Scientist: The target is gp18, a baseplate plug protein of cyanophage Pam3, or possibly one domain of it. Where does our minibinder sit?

Colleague: Its first helix lies against the target's N-terminal stretch, and its fourth strand pairs with a neighbouring target strand. Every structure and binding verdict here comes from computation, not measurement.

Scientist: The target sequence is MGISTIPLRAIASQSVNVILAGQPCTIDLRQRGGRQYLSLSLNGTPICQGVLLVNRSAIVRAAYTGFIGDIAVIDTQGDDAPEYTGWGTRWFLAFNDAV

Our starting binder, the first reference, is SEEKLKKLEKFAKEMLSQAIIAARIFFASSSEKSGEKPKVSQSVSLVDNILSVNFKVERGNKSFTIKIKKDADDIDSGKYDVEIIMKDN

In silico complex, binder last:
């Protein structure tokens, strides 16, 4: 069982190919209207698309999708939605492999 | 170019800073409260136009590894590769 954060750049849009619990994933973050949206694919197959990021809400329901674990945003300084300049300092994208 | 090298250095520093935080969260999320000293290994290299940032922490029966790769010719893009390996034996 483990929780980690996924390293992110403080930029408006990024696409990270990341291996999580042996799962080859792509996490796509896009800025729209001042908000951050996340898309996740596993082995090239979409798990979720264009999910509006909010604090402490699980993004994937792993038991339902076959994805091992889940992802959530953690605001370390309050209870606000992530803003891209705060990635890696205030807001973190956490992965928990035990769900 | 010198500007390209500065951007690569900035990227590596950002990634190492976040790797340290990720490792702290991994070890803090465990119930293990060992007094053992952590063994830390890290490297940054640029080989064949691929910037590689590697960071590993071992303590007790646990290890955390993060490997980050960035195409140096694509430094301004938001694309890069990451591998996160969490072991809890």
């Amino acid at each position: 069982m483990g929780i980690s954060t996924i390293p992110l750049r403080a930029i408006a849009s990024q696409s990270v190919n990341v291996i999580l619990a042996g799962q080859p994933c792509t996490i796509d973050l896009r800025q729209r209207g001042g908000r951050q949206y996340l898309s996740l694919s596993l082995n090239g197959t979409p798990i979720c698309q264009g999910v509006l990021l909010v604090n402490r809400s699980a993004i994937v329901r792993a038991a339902y999708t076959g994805f091992i674990g889940d992802i959530a945003v953690i605001d370390t300084q309050g209870d606000d939605a992530p803003e891209y300049t705060g990635w890696g300092t205030r807001w973190f994208l956490a992965f928990n492999d035990a769900v | 170019s010198e500007e390209k090298l500065k951007k690569l250095e900035k990227f590596a520093k950002e990634m190492l800073s976040q790797a340290i935080i990720a490792a702290r969260i991994f070890f803090a999320s465990s119930s293990e409260k060992s007094g053992e000293k952590p063994k830390v290994s890290q490297s940054v290299s640029l080989v064949d136009n691929i910037l590689s940032v590697n960071f590993k922490v071992e303590r007790g029966n646990k290890s955390f590894t993060i490997k980050i790769k960035k195409d140096a010719d694509d430094i301004d893009s938001g694309k890069y590769d990451v591998e996160i390996i969490m072991k809890d034996n």

Residues are the binder's unless we say target. Evaluate A22I+I66V: better, worse or equivalent? A22, in the helix, rests on target T5, and I66, in strand 3, on target P7.

Colleague: A far worse binder, by prediction, with no reliable pose. Isoleucine may crowd a space suited to alanine, or valine may fall short of the proline.

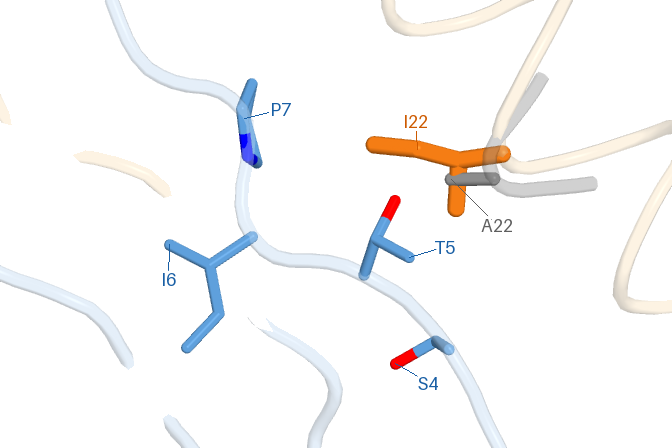
A22I beside target S4, T5, I6 and P7, with the old side chain gray, the new one orange and target residues blue. Dashes in these pictures mark polar contacts in a single prediction; the description keeps to bonds found in a majority of the models.

Scientist: Is I21L+K79S expected to enhance or reduce affinity? Helix residue I21 meets target F92, while K79, in strand 4, grazes target S15.

Colleague: Expected to do neither. Both contacts persist, though Q18 loses target G88 and A22 loses target T5. Leucine seems an adequate hydrophobic substitute.

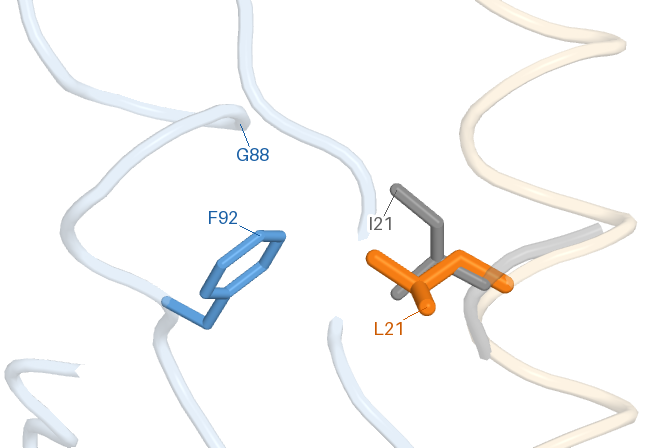
I21L with target G88 and F92.

Scientist: Would F26H+K79M+V82F hurt predicted binding? F26, in the helix, covers target G2 and bonds backbone to backbone with target I3. K79 skims target S15. V82 touches target P7, V16 and V18, pairing its backbone with target N17 and I19.

Colleague: Yes, it's predicted to hurt badly. H26 still bonds to target I3 but leaves G2, and M79 leans on target S15. F82 reaches target I6 but loses the backbone bond to I19. Other contacts with target I3, P7 and R9 go too, so the ring may wedge the chains apart.

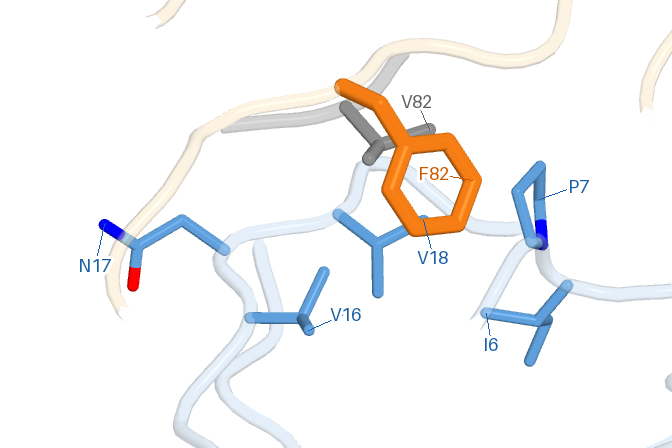
V82F among target I6, P7, V16, N17 and V18.

Scientist: Would I25L+I75L+E83Y be expected to raise or lower binding? Helix residue I25 contacts target I3, loop residue I75 makes a backbone hydrogen bond with target R9, and E83, in strand 4, lies against target I19.

Colleague: Lower it, according to the prediction. Those contacts survive and L25 adds target S4, but I84 loses its backbone bond to target I19, and Q18 leaves target G88. Looser strand pairing could explain it.

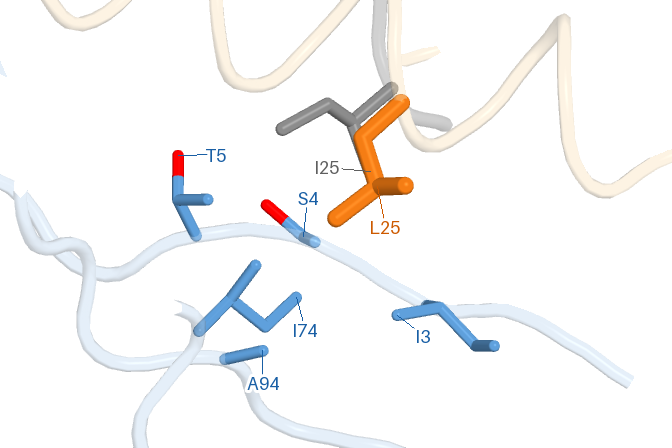
I25L near target I3, S4, T5, I74 and A94.

Scientist: Would F64V+Y80K be worth keeping? F64, in strand 3, brushes target S4. Y80, in strand 4, lies against target R9 and V16 and hydrogen-bonds to target P7, R9, Q14, S15 and N17.

Colleague: No, predicted binding declines steeply, and no dependable pose emerges. Lysine replaces a well-connected ring with positive charge near target R9, while shrinking F64 might weaken the binder's own packing.

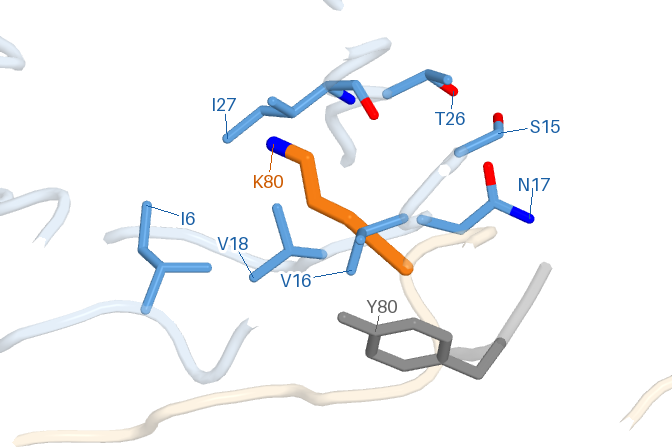
Y80K, laid onto the reference pose, with target I6, S15, V16, N17, V18, T26 and I27.

Scientist: How does F64L+V82K compare? F64 is just within reach of target S4, and V82 sits among target P7, V16 and V18.

Colleague: It's predicted to be far worse, with no trustworthy placement. Burying lysine's charge in that hydrophobic patch is probably costly, though F64L may contribute.

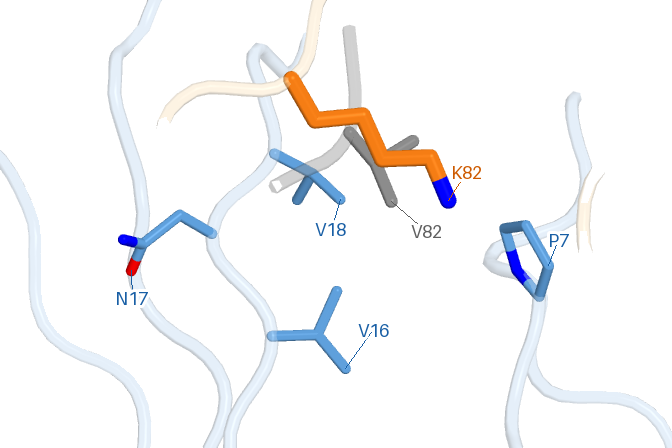
V82K with target P7, V16, N17 and V18.

Scientist: Is I21Q+I68V expected to be enhancing or reducing? I21 touches target F92, and I68, in strand 3, touches target P7.

Colleague: Expected to be neither. Glutamine still lies against target F92, while V68 has no lasting target contact. Apparently position 21 tolerates polarity and the contact at 68 is dispensable.

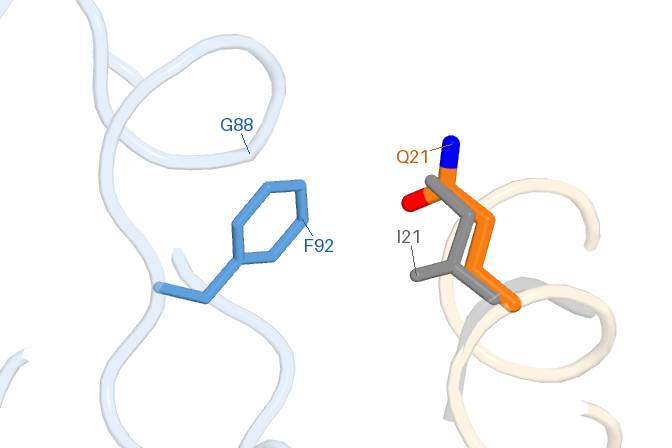
I21Q with target G88 and F92.

Scientist: Would D81L+V82K hurt? D81, in strand 4, hydrogen-bonds to target N17, and V82 fills the patch at target P7, V16 and V18.

Colleague: Yes, severely in the prediction, which again finds no convincing pose. Both V82K mutants fare alike, casting suspicion on the lysine, though it never appears alone.

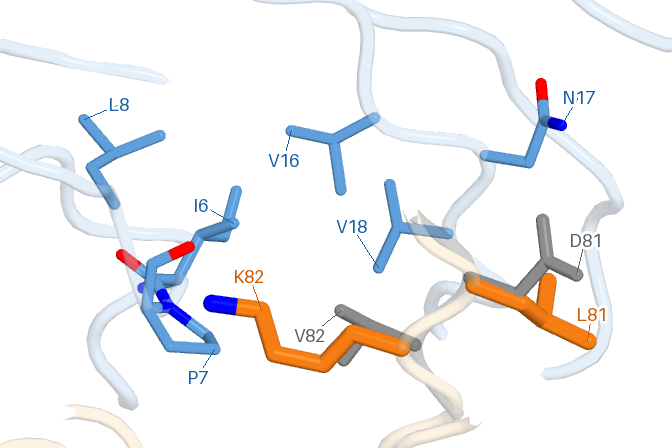
V82K and D81L, laid onto the reference pose, near target I6, P7, L8, V16, N17 and V18.

Scientist: Which way would E14Q+Q18G move predicted binding? Both are in the helix. E14 grazes target R9, while Q18 contacts target P7, L8 and G88 and hydrogen-bonds to that leucine's backbone.

Colleague: Down, most likely. Q14 only brushes target R9 and A10, G18 only target T5 and P7, and V82 loses target P7. Glycine removes the side-chain hydrogen bond and may also destabilize the helix.

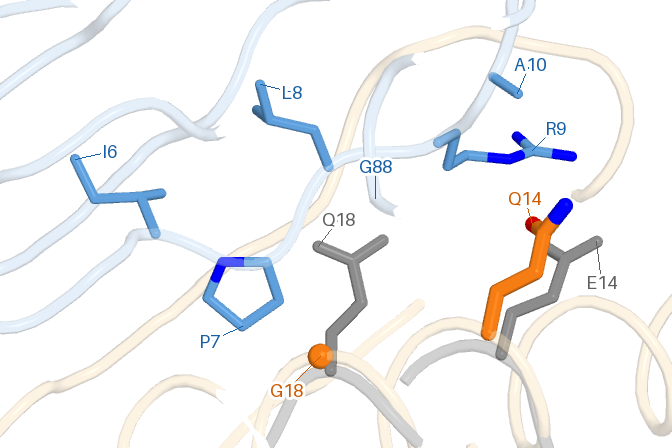
Q18G and E14Q with target I6, P7, L8, R9, A10 and G88.

Scientist: Is F26H+D81P worth adopting? F26 holds target G2 and I3, and D81 bonds to target N17.

Colleague: No, predicted binding drops sharply and the pose becomes uncertain. Proline lacks an amide hydrogen and could distort the pairing strand. F26H also featured in an earlier large loss, so either may matter.

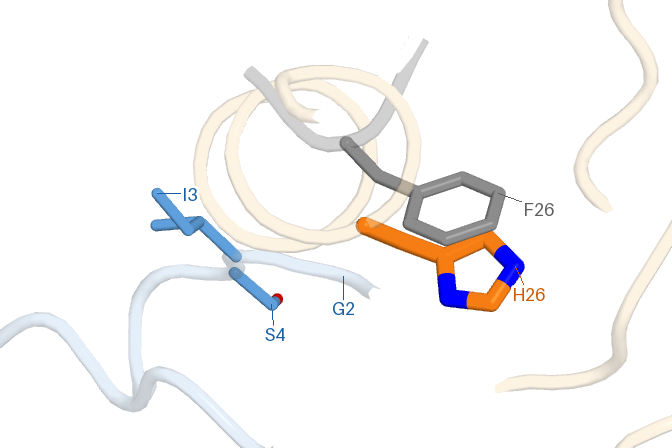
F26H, laid onto the reference pose, with target G2, I3 and S4.

Scientist: Evaluate S63T+I66M. Both are in strand 3, where S63 has no regular target contact and I66 rests on target P7.

Colleague: A better binder, by prediction, and the new reference. T63 stays clear of the target and M66 still meets target P7, so the contacts don't explain it. Flexible methionine might fit more snugly, or threonine might steady the strand.

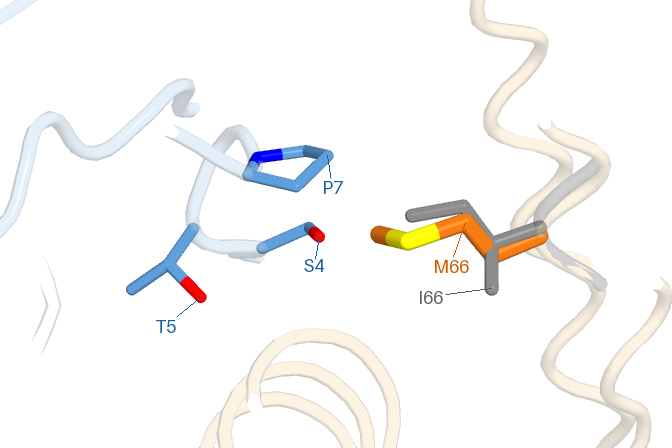
I66M with target S4, T5 and P7.

Scientist: What is expected of F64T+D81Y+E83K? F64 now rests on target S4, D81 bonds to target N17, and E83 touches target I19.

Colleague: Greatly reduced affinity is expected. T64 hardly reaches target S4, Y81 trades its hydrogen bond for packing against target N17 and I19, and K83 keeps target I19. I25 and F26 lose target I3, meeting target T76 and T5 instead. Perhaps the ring at 64 was supporting that end of the interface.

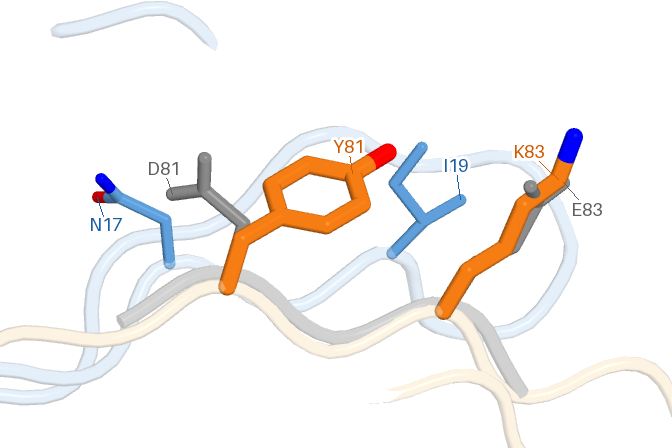
D81Y and E83K with target N17 and I19.

Scientist: Would I25V+S30R hurt? I25 contacts target I3, and S30, in a loop, has no consistent partner.

Colleague: No, no real effect is predicted. V25 keeps target I3 and R30 reaches target M1, but touching a presumably mobile chain end may be worth little.

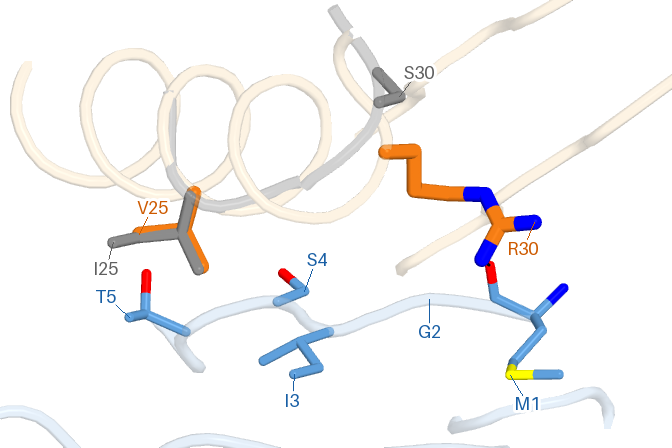
I25V and S30R with target M1, G2, I3, S4 and T5.

Scientist: Would D81S+E83I be expected to raise or lower binding? D81 hydrogen-bonds to target N17, and E83 lies on target I19.

Colleague: Neither; it's predicted to stay about the same. S81 touches target N17 without that bond, and I83 covers target I19. The bond may be dispensable, or its loss may offset a gain.

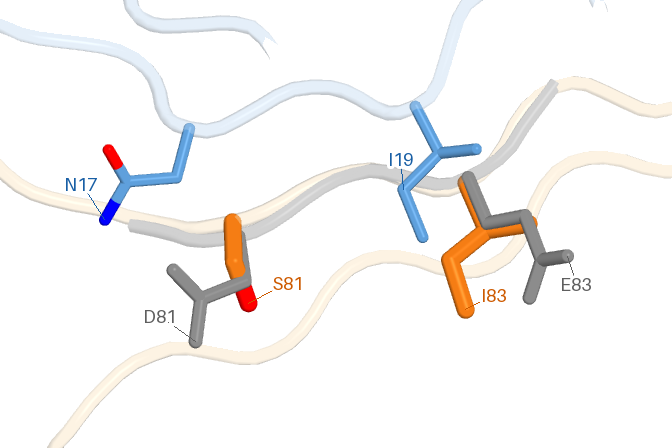
D81S and E83I with target N17 and I19.

Scientist: Would I25V+E83I be worth keeping? The reference still has I25 on target I3 and E83 on target I19.

Colleague: Yes, predicted binding improves, making this the reference. The partners are unchanged, but isoleucine suits a strand and plausibly matches target I19 better than charged glutamate. Each mutation previously appeared in a neutral pair, so neither earns sole credit.

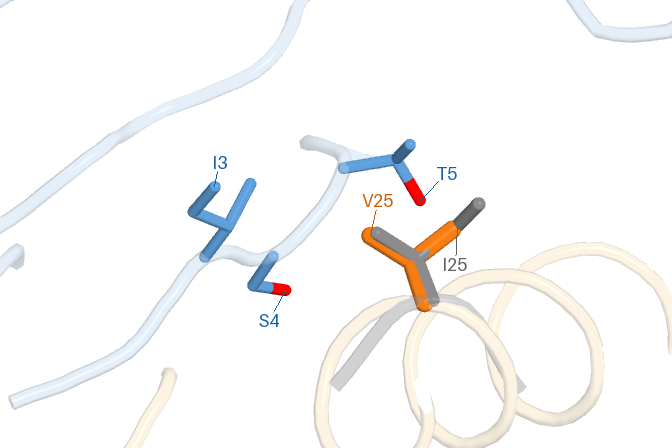
I25V with target I3, S4 and T5.

Scientist: Better, worse or equivalent for F26L+F64W+D81G? Those positions engage target G2 and I3, target S4, and target N17, respectively.

Colleague: Far worse in the model, with no credible pose. Leucine removes a ring, tryptophan may overcrowd its neighbours, and glycine could loosen the strand. Their effects can't be separated.

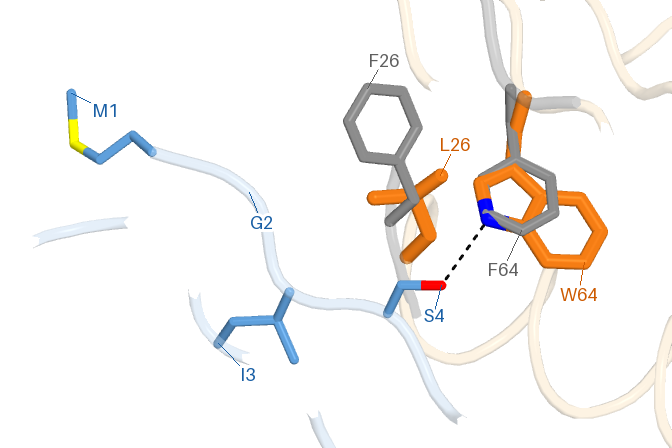
F26L and F64W with target M1, G2, I3 and S4.

Scientist: Is I21F+G78Q+Y80H expected to be enhancing or reducing? I21 meets target F92, and loop residue G78 pairs its backbone with target S15. Y80 contacts target R9 and V16 and bonds to target P7, Q14, S15 and N17.

Colleague: Expected to be enhancing, so it becomes the reference. F21 spans target T5 and F92. Q78 keeps its backbone bond and adds target I11, S13 and Q14. H80 lies against target L8 and V16, retaining the bonds to P7 and N17 but not Q14 and S15. Q18 also regains target G88. Broader coverage may outweigh the lost bonds.

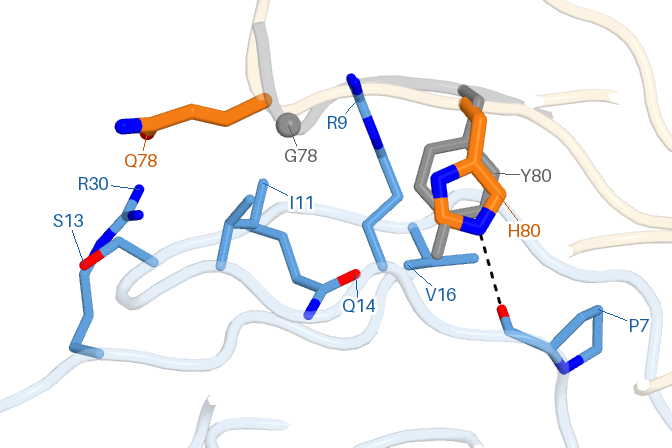
Y80H and G78Q with target P7, R9, I11, S13, Q14, V16 and R30.

Scientist: Would A22N+Q78N+M86E hurt? A22 touches target T5, and Q78 covers target I11, S13 and Q14. M86, in strand 4, nestles among target G2, I3, S4, F95 and D97.

Colleague: Yes, it's predicted to hurt greatly. N22 gains hydrogen bonds to target T5, and N78 to target S13 while leaving I11. But E86 loses methionine's packing and sits near the like-charged target D97. F26 lets go of target G2 and I3, and F64 of target S4. Repulsion and lost packing probably outweigh the new bonds.

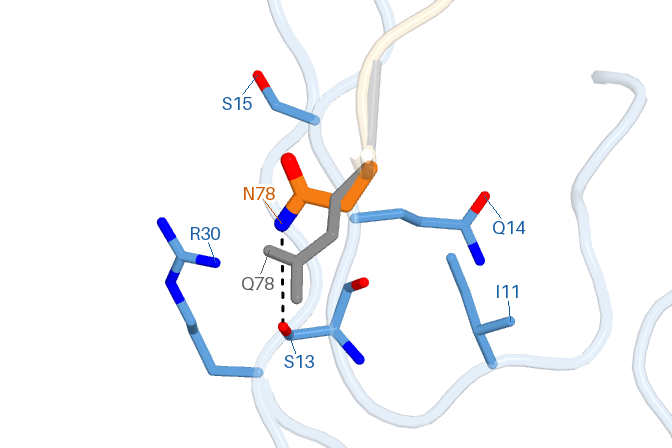
Q78N with target I11, S13, Q14, S15 and R30.

Scientist: So which design comes out best?

Colleague: The one carrying I21F+I25V+S63T+I66M+G78Q+Y80H+E83I. It has a confidently modelled interface and is predicted to bind far better than the start.

Its sequence is SEEKLKKLEKFAKEMLSQAIFAARVFFASSSEKSGEKPKVSQSVSLVDNILSVNFKVERGNKTFTMKIKKDADDIDSQKHDVIIIMKDN

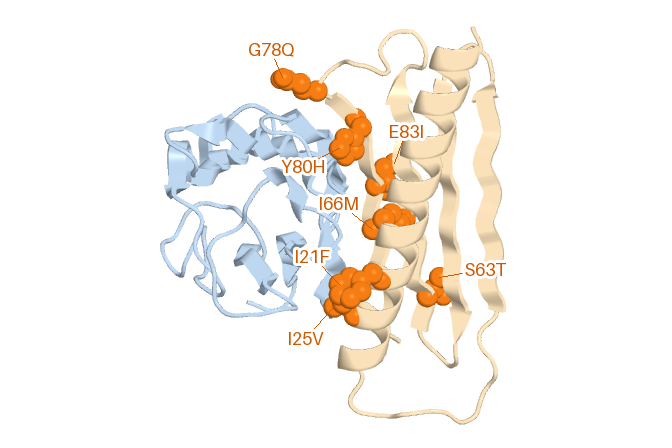
The final complex, with the target pale blue, the binder pale orange and side chains that differ from the start as orange spheres.

Scientist: What does this target want from a binder?

Colleague: The predictions favor backbone pairing with target S15, N17 and I19 through binder positions 78, 80, 82 and 84. That strand should present compact hydrophobic side chains, V82 and I84, to the patch formed by target I6, P7, V16 and V18. I83 suits target I19, and uncharged M86 suits the region around target F95 and D97. Glutamine at 78 with histidine at 80 fits the nearby target loop.

Along the target's N-terminal stretch, they favor M66 at target P7, Q18 bonding to target L8, a small residue at 22, and V25 and F26 at target I3. Position 21 is tolerant, with phenylalanine in the best design, and F64 is best left alone.

They argue against charge or bulk at 82, lysine at 80, an acid at 86, and glycine or proline within the pairing strand. Because the mutations always came in groups, these single-position preferences remain inferences.